# Tuning a nanobody against a helix-turn-helix protein

The target is an HTH cro/C1-type domain-containing protein from Eubacteriales, and this sequence may cover just one domain of it.

Target: MPKEQIVCRRLKGLMAENDITVQNLSKKMGISEELLEQKINGGCDWLFVETMFIVKEFGFSEVKEVFPELY

The binder is a 125-residue nanobody.

Starting design: QVQLQESGGGLVQAGGSLRLSCAASGRTSSIDSMGWFRQAPGKEREFVATINLEYDYTYYTDSVKGRFTISRDNAKNTVYLQMNSLKPDDTAVYYCAAETEGRLRPTSEEDYAYWGQGTQVTVSS

Numbering runs sequentially along each chain, with no antibody scheme. No measured affinities support what follows: structures and outcomes alike are predictions.

The site combines helix residues, including Phe48 and Leu70, with loop residues such as Lys3, Asp45, Trp46 and Tyr71. At the start, the binder's CDR2 loop gathers Asn52, Tyr55 and Tyr57 around target Phe48. In CDR3, Gly102 and Leu104 form backbone hydrogen bonds with target Phe48 and Trp46, respectively. Each round mutates the running best and is compared with it.

## Round 1: Y55F, L104V, D111E

With Y55F, L104V and D111E, predicted affinity rises, giving a new running best. In CDR2, Phe55 sheds the hydroxyl and adds target Met52 to its Phe48 contact. In CDR3, Val104 retains leucine's contacts, picks up target Leu47 and hydrogen-bonds through its backbone to Asp45. Binder Glu111 loses the salt bridge to target Lys3, and Arg103 loses its bridge to target Asp45. Better nonpolar packing may outweigh those losses, though no single mutation can take the credit.

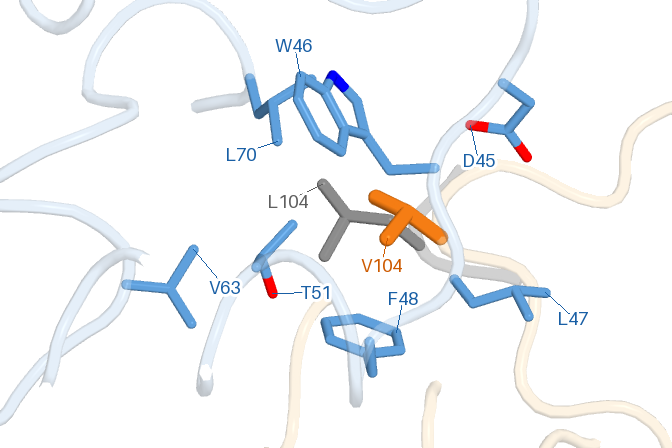
L104V beside target Asp45, Trp46, Leu47, Phe48 and Leu70, with the old side chain gray, the new one orange and target residues blue. These views use one predicted model apiece and draw its polar contacts as dashes; the text follows the consensus of the predictions, so the two can differ.

## Round 2: G102F, R105H

G102F and R105H, both in CDR3, come out far behind in the prediction, with no reliable pose. Glycine's backbone bonds to target Phe48, and a ring may crowd that approach. Histidine may also be too short to replace arginine against target Ile6 and the Leu70 backbone.

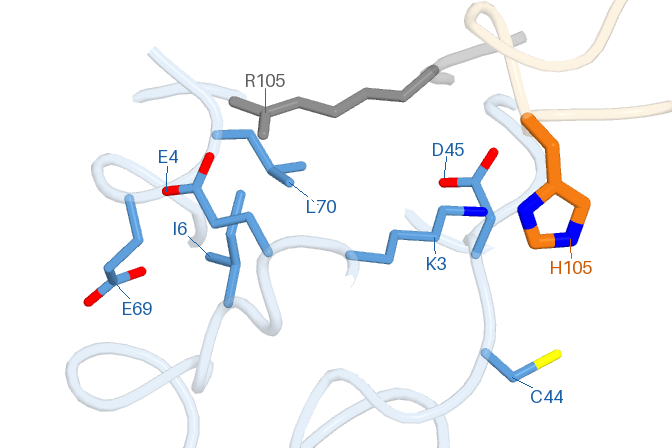
R105H laid onto the earlier pose, near target Ile6, Asp45 and Leu70.

## Round 3: E101D, V104T

Predicted affinity falls with E101D and V104T. Binder position 101 only grazes target Leu47 either way. Threonine, shaped like valine but polar, adds hydrogen bonds to the target backbone at Trp46 and Phe48 while losing packing against Leu47 and Leu70. Binder Tyr57 also lets go of Leu70. The extra bonds probably cannot repay the lost hydrophobic contact.

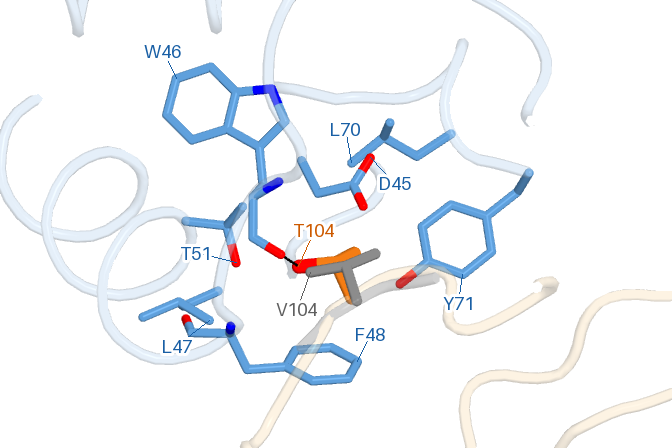
V104T among target Trp46, Leu47, Phe48 and Leu70.

## Round 4: Y59K, R103H, P106Y

The trio Y59K, R103H and P106Y lands far behind in the prediction and yields no dependable complex. Lysine replaces a CDR2 tyrosine that hydrogen-bonds to target Glu4. Binder Arg103 and Pro106 only skim the target, so their contacts explain little, although proline may help shape CDR3.

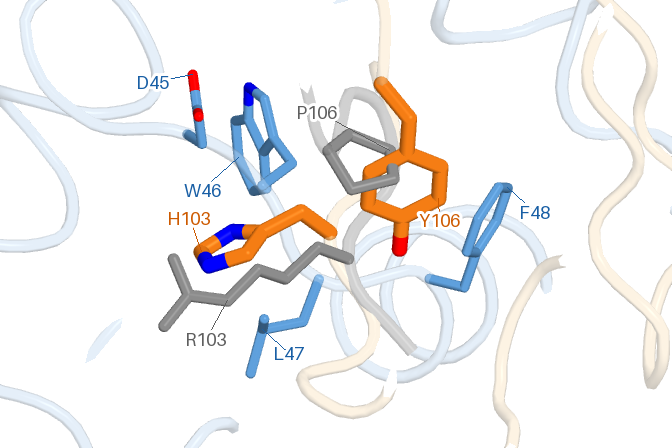
R103H and P106Y near target Asp45 through Phe48.

## Round 5: F55Y, G102L

F55Y and G102L send predicted affinity sharply down, leaving the pose uncertain. The starting design accommodated Tyr55, so suspicion falls on leucine, which adds bulk where the binder's backbone meets target Phe48.

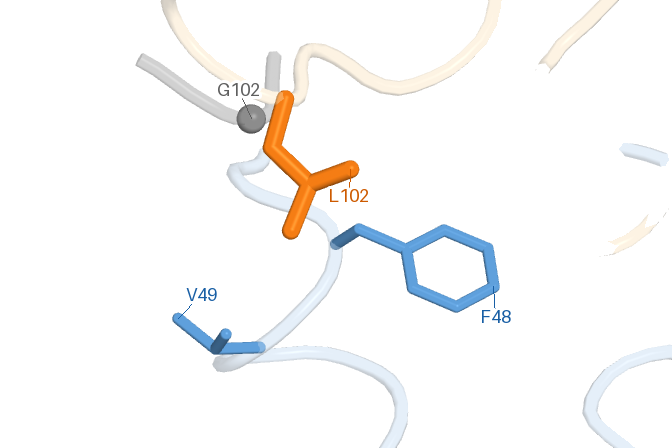
G102L beside target Phe48 and Val49.

## Round 6: F55P, R105E, P106L

Combining F55P, R105E and P106L brings a steep fall in predicted affinity and no convincing pose. The binder loses the ring lying against target Phe48 and Met52, and moves an acid near target Asp45. Adding one proline and removing another could also reshape both loops.

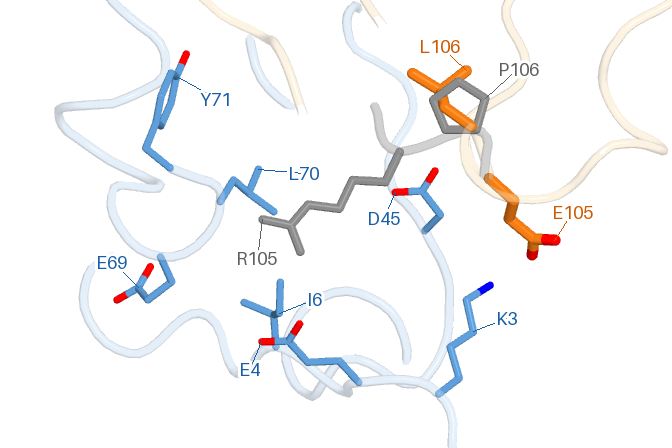
R105E and P106L laid onto the earlier pose, near target Glu4, Ile6, Asp45 and Leu70.

## Round 7: Y57H, Y59I

Y57H and Y59I come out about level in the prediction, so the running best stands. Histidine still packs against target Phe48 and Tyr71 and bonds to the Leu70 backbone, though it no longer packs on Leu70. Isoleucine drops the bond to target Glu4, while binder Ser108 gains contact with Lys3. The Glu4 bond appears dispensable.

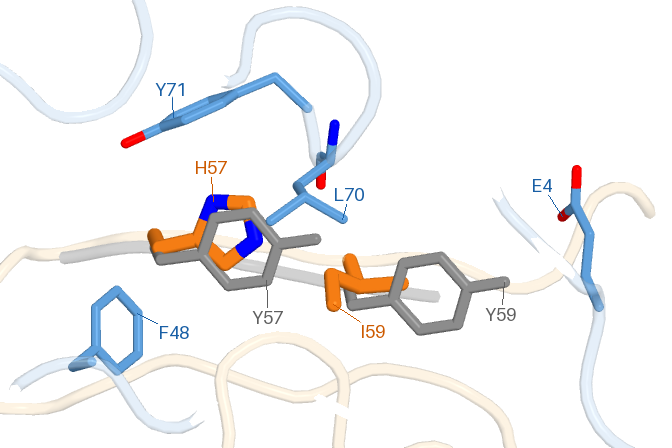
Y57H and Y59I with target Glu4, Phe48, Leu70 and Tyr71.

## Round 8: F55L, E101H, R105P

Predicted affinity drops heavily with F55L, E101H and R105P, and no trustworthy pose emerges. Leucine stays hydrophobic, and binder position 101 is peripheral. Proline is the likeliest culprit: it lacks both a backbone NH to offer target Asp45 and arginine's reach toward Leu70.

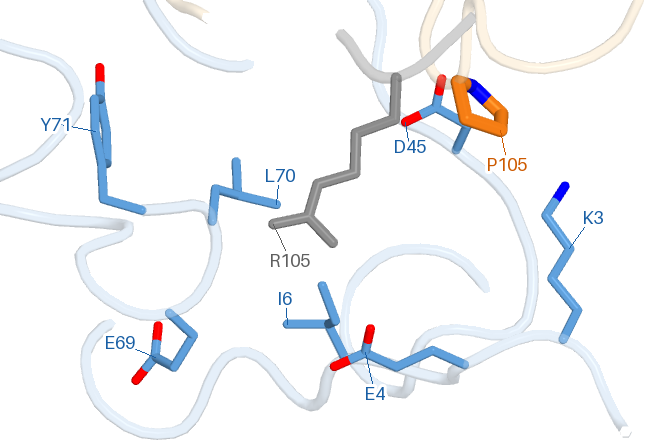
R105P laid onto the earlier pose, near target Ile6, Asp45 and Leu70.

## Round 9: N52S, R103I

N52S and R103I come out far ahead in the prediction and are carried forward. In CDR2, the smaller Ser52 still touches target Phe48. In CDR3, isoleucine packs against target Asp45, which arginine only brushed.

Nearby contacts rearrange too. Binder Asp56 and Tyr59 engage target Tyr71, with Tyr59 leaving Glu4, and Arg105 trades its bonds to target Asp45 and Leu70 for one to the Glu4 backbone. The shorter side chains may let the loops settle more snugly, but their contributions cannot be separated.

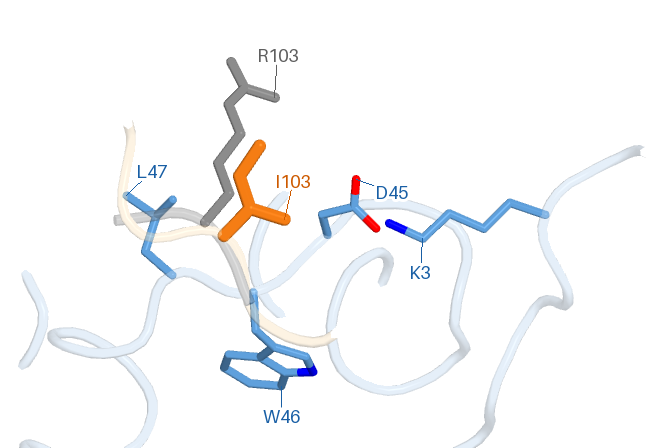
R103I beside target Lys3, Asp45, Trp46 and Leu47.

## Round 10: Y59F, G102P

Y59F with G102P lowers predicted affinity greatly. Proline, unable to donate a backbone hydrogen bond, touches target Leu47 instead of bonding to Phe48. The pose shifts: binder Phe59 adds target Phe48 and Val63 to its Tyr71 contact, while binder Ser52 and Phe55 leave Phe48. Losing the backbone anchor plausibly drives the slip.

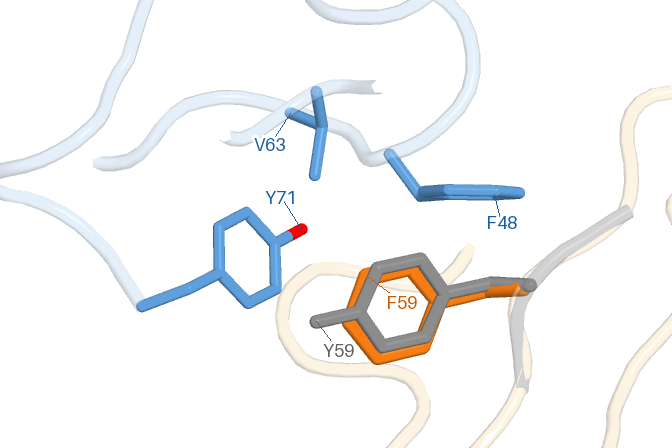
Y59F with target Phe48, Val63 and Tyr71, the old binder laid onto the new pose.

## Round 11: S52R, S108D

S52R and S108D finish far behind in the prediction, without a credible pose. Arginine may overfill serine's place beside target Phe48. Aspartate in CDR3 could in principle pair with target Lys3, which Ser108 only grazes, but no benefit shows.

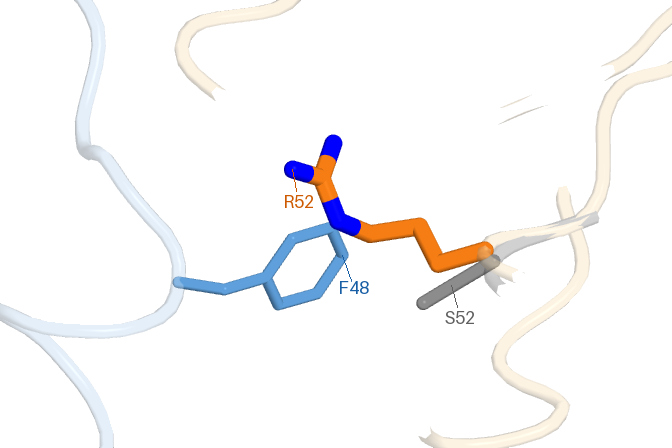
S52R laid onto the earlier pose, beside target Phe48.

## Round 12: F55V, S108L

Predicted affinity rises with F55V and S108L, and the pair joins the running best. Valine keeps contact with target Phe48 and Met52, so an aromatic ring seems unnecessary there. Leucine turns serine's glancing touch on target Lys3 into packing, probably along lysine's hydrocarbon stem. Either change could supply the gain.

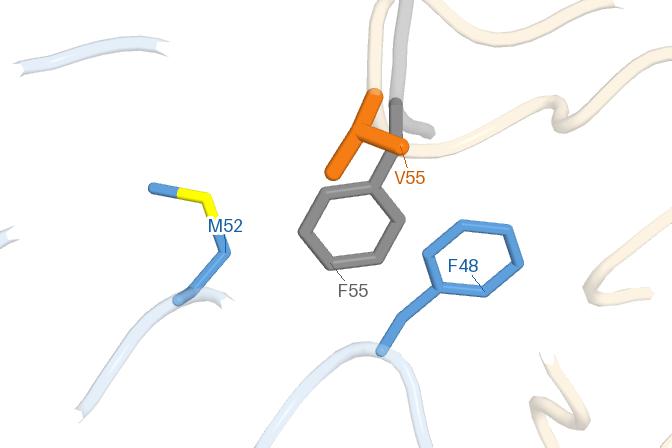
F55V against target Phe48 and Met52.

## Round 13: S33F, Y57F

S33F and Y57F put the design far behind in the prediction. In CDR1, Phe33 finds no steady contact where serine brushed target Phe48. Lacking a hydroxyl, Phe57 cannot bond to the target's Leu70 backbone, and it leaves Phe48, as does binder Ser52. Histidine preserved that bond in round 7, suggesting that a ring with a hydrogen-bond donor suits this spot.

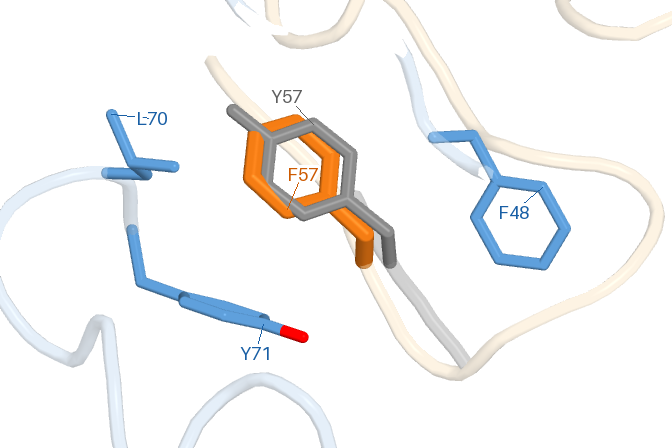
Y57F among target Phe48, Leu70 and Tyr71.

## Round 14: Y57E, G102W

Under Y57E and G102W, predicted affinity plunges and the placement is unreliable. Glutamate replaces a ring nestled among target Phe48, Leu70 and Tyr71 with a charge, while tryptophan probably obstructs the backbone pairing with Phe48.

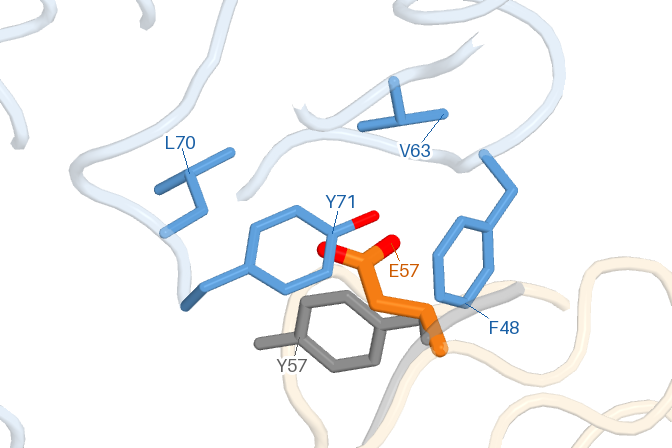
Y57E laid onto the earlier pose, with target Phe48, Leu70 and Tyr71.

## Round 15: S33K, Y59F

S33K plus Y59F comes out far behind in the prediction, with no settled pose. Lysine brings length and charge near target Phe48, while phenylalanine removes only a hydroxyl from the ring touching target Tyr71. The contacts don't reveal which matters.

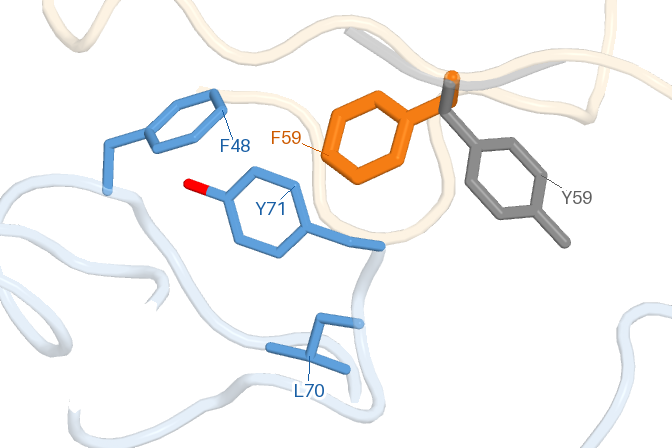
Y59F laid onto the earlier pose, near target Phe48, Leu70 and Tyr71.

## Round 16: R105I, P106S

Predicted affinity falls a long way with R105I and P106S, and the pose is left in doubt. Binder Arg105 packs against target Ile6 and Leu70 while bonding to the Glu4 backbone. Isoleucine's side chain cannot make that bond, and serine may loosen CDR3.

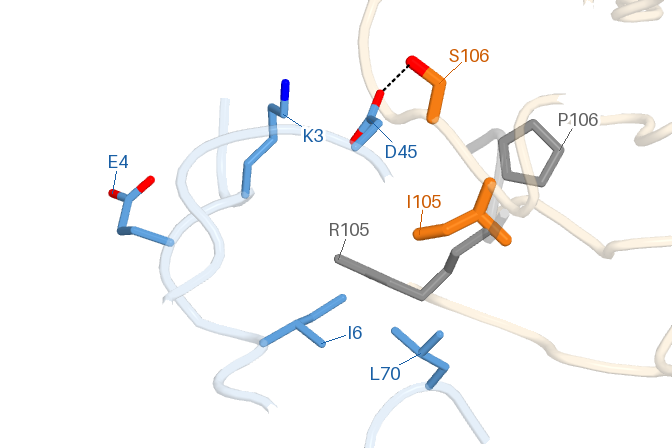
R105I and P106S near target Lys3, Glu4, Ile6 and Leu70.

## Round 17: G102W, I103E, P106Q

G102W, I103E and P106Q leave the design far behind in the prediction, lacking a believable pose. Tryptophan again adds bulk by target Phe48, glutamate risks repelling target Asp45, and glutamine removes proline's constraint on CDR3.

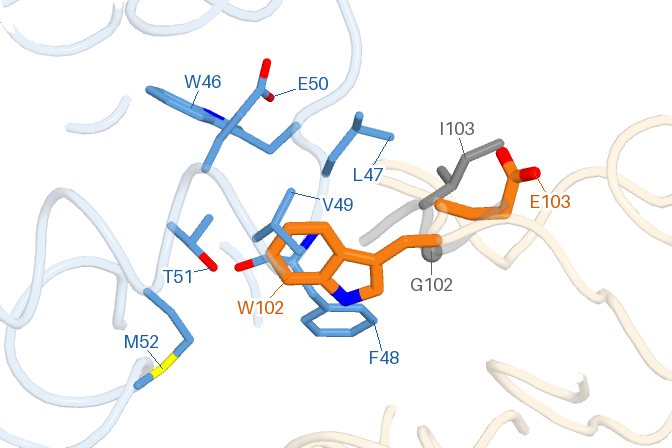
G102W and I103E laid onto the earlier pose, near target Trp46, Leu47 and Phe48.

## Round 18: S52R, L108I

With S52R and L108I, predicted affinity falls steeply. The new residues still touch target Phe48 and Lys3, respectively, but binder Val55 loses target Met52 and binder Asp56 loses its bond to Tyr71. Arginine's bulk may displace CDR2, consistent with round 11.

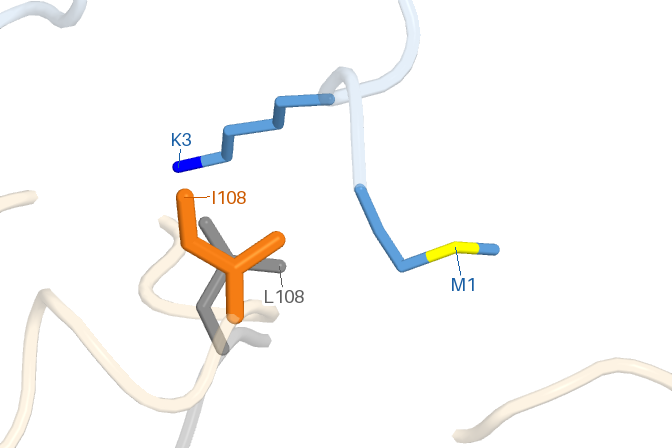
L108I beside target Met1 and Lys3.

## What this target wants

The overall best is the round 12 design, far ahead of the start in the prediction and with a confidently modelled interface. It carries N52S, Y55V, R103I, L104V, S108L and D111E.

Final design: QVQLQESGGGLVQAGGSLRLSCAASGRTSSIDSMGWFRQAPGKEREFVATISLEVDYTYYTDSVKGRFTISRDNAKNTVYLQMNSLKPDDTAVYYCAAETEGIVRPTLEEEYAYWGQGTQVTVSS

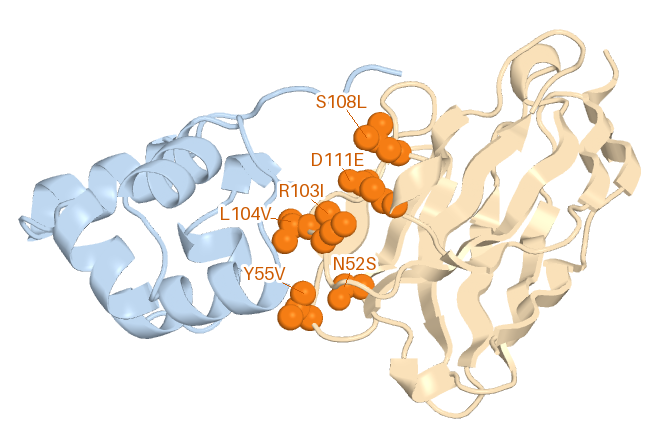
The final complex, with the target pale blue, the binder pale orange and side chains that differ from the start as orange spheres.

The predictions favor a binder that surrounds target Phe48 and pairs with the backbone from Trp46 to Phe48. In CDR3, that means glycine at 102, isoleucine at 103 against target Asp45, and nonpolar valine at 104 against Trp46, Leu47, Phe48 and Leu70. Binder Arg105 supplies reach and hydrogen bonding toward the target's N-terminal loop, and Leu108 packs on its Lys3.

In CDR2, the predictions favor a small residue at 52, a hydrophobic one at 55 for target Phe48 and Met52, and a ring at 57 that can bond to the Leu70 backbone. Binder Tyr59 adds packing on target Tyr71.

They disfavor replacing binder Gly102, Arg105 or Pro106, enlarging Ser33, or placing arginine at 52, threonine at 104 or an acid at 57 or 103. Every mutation came with others, so these preferences remain inferences.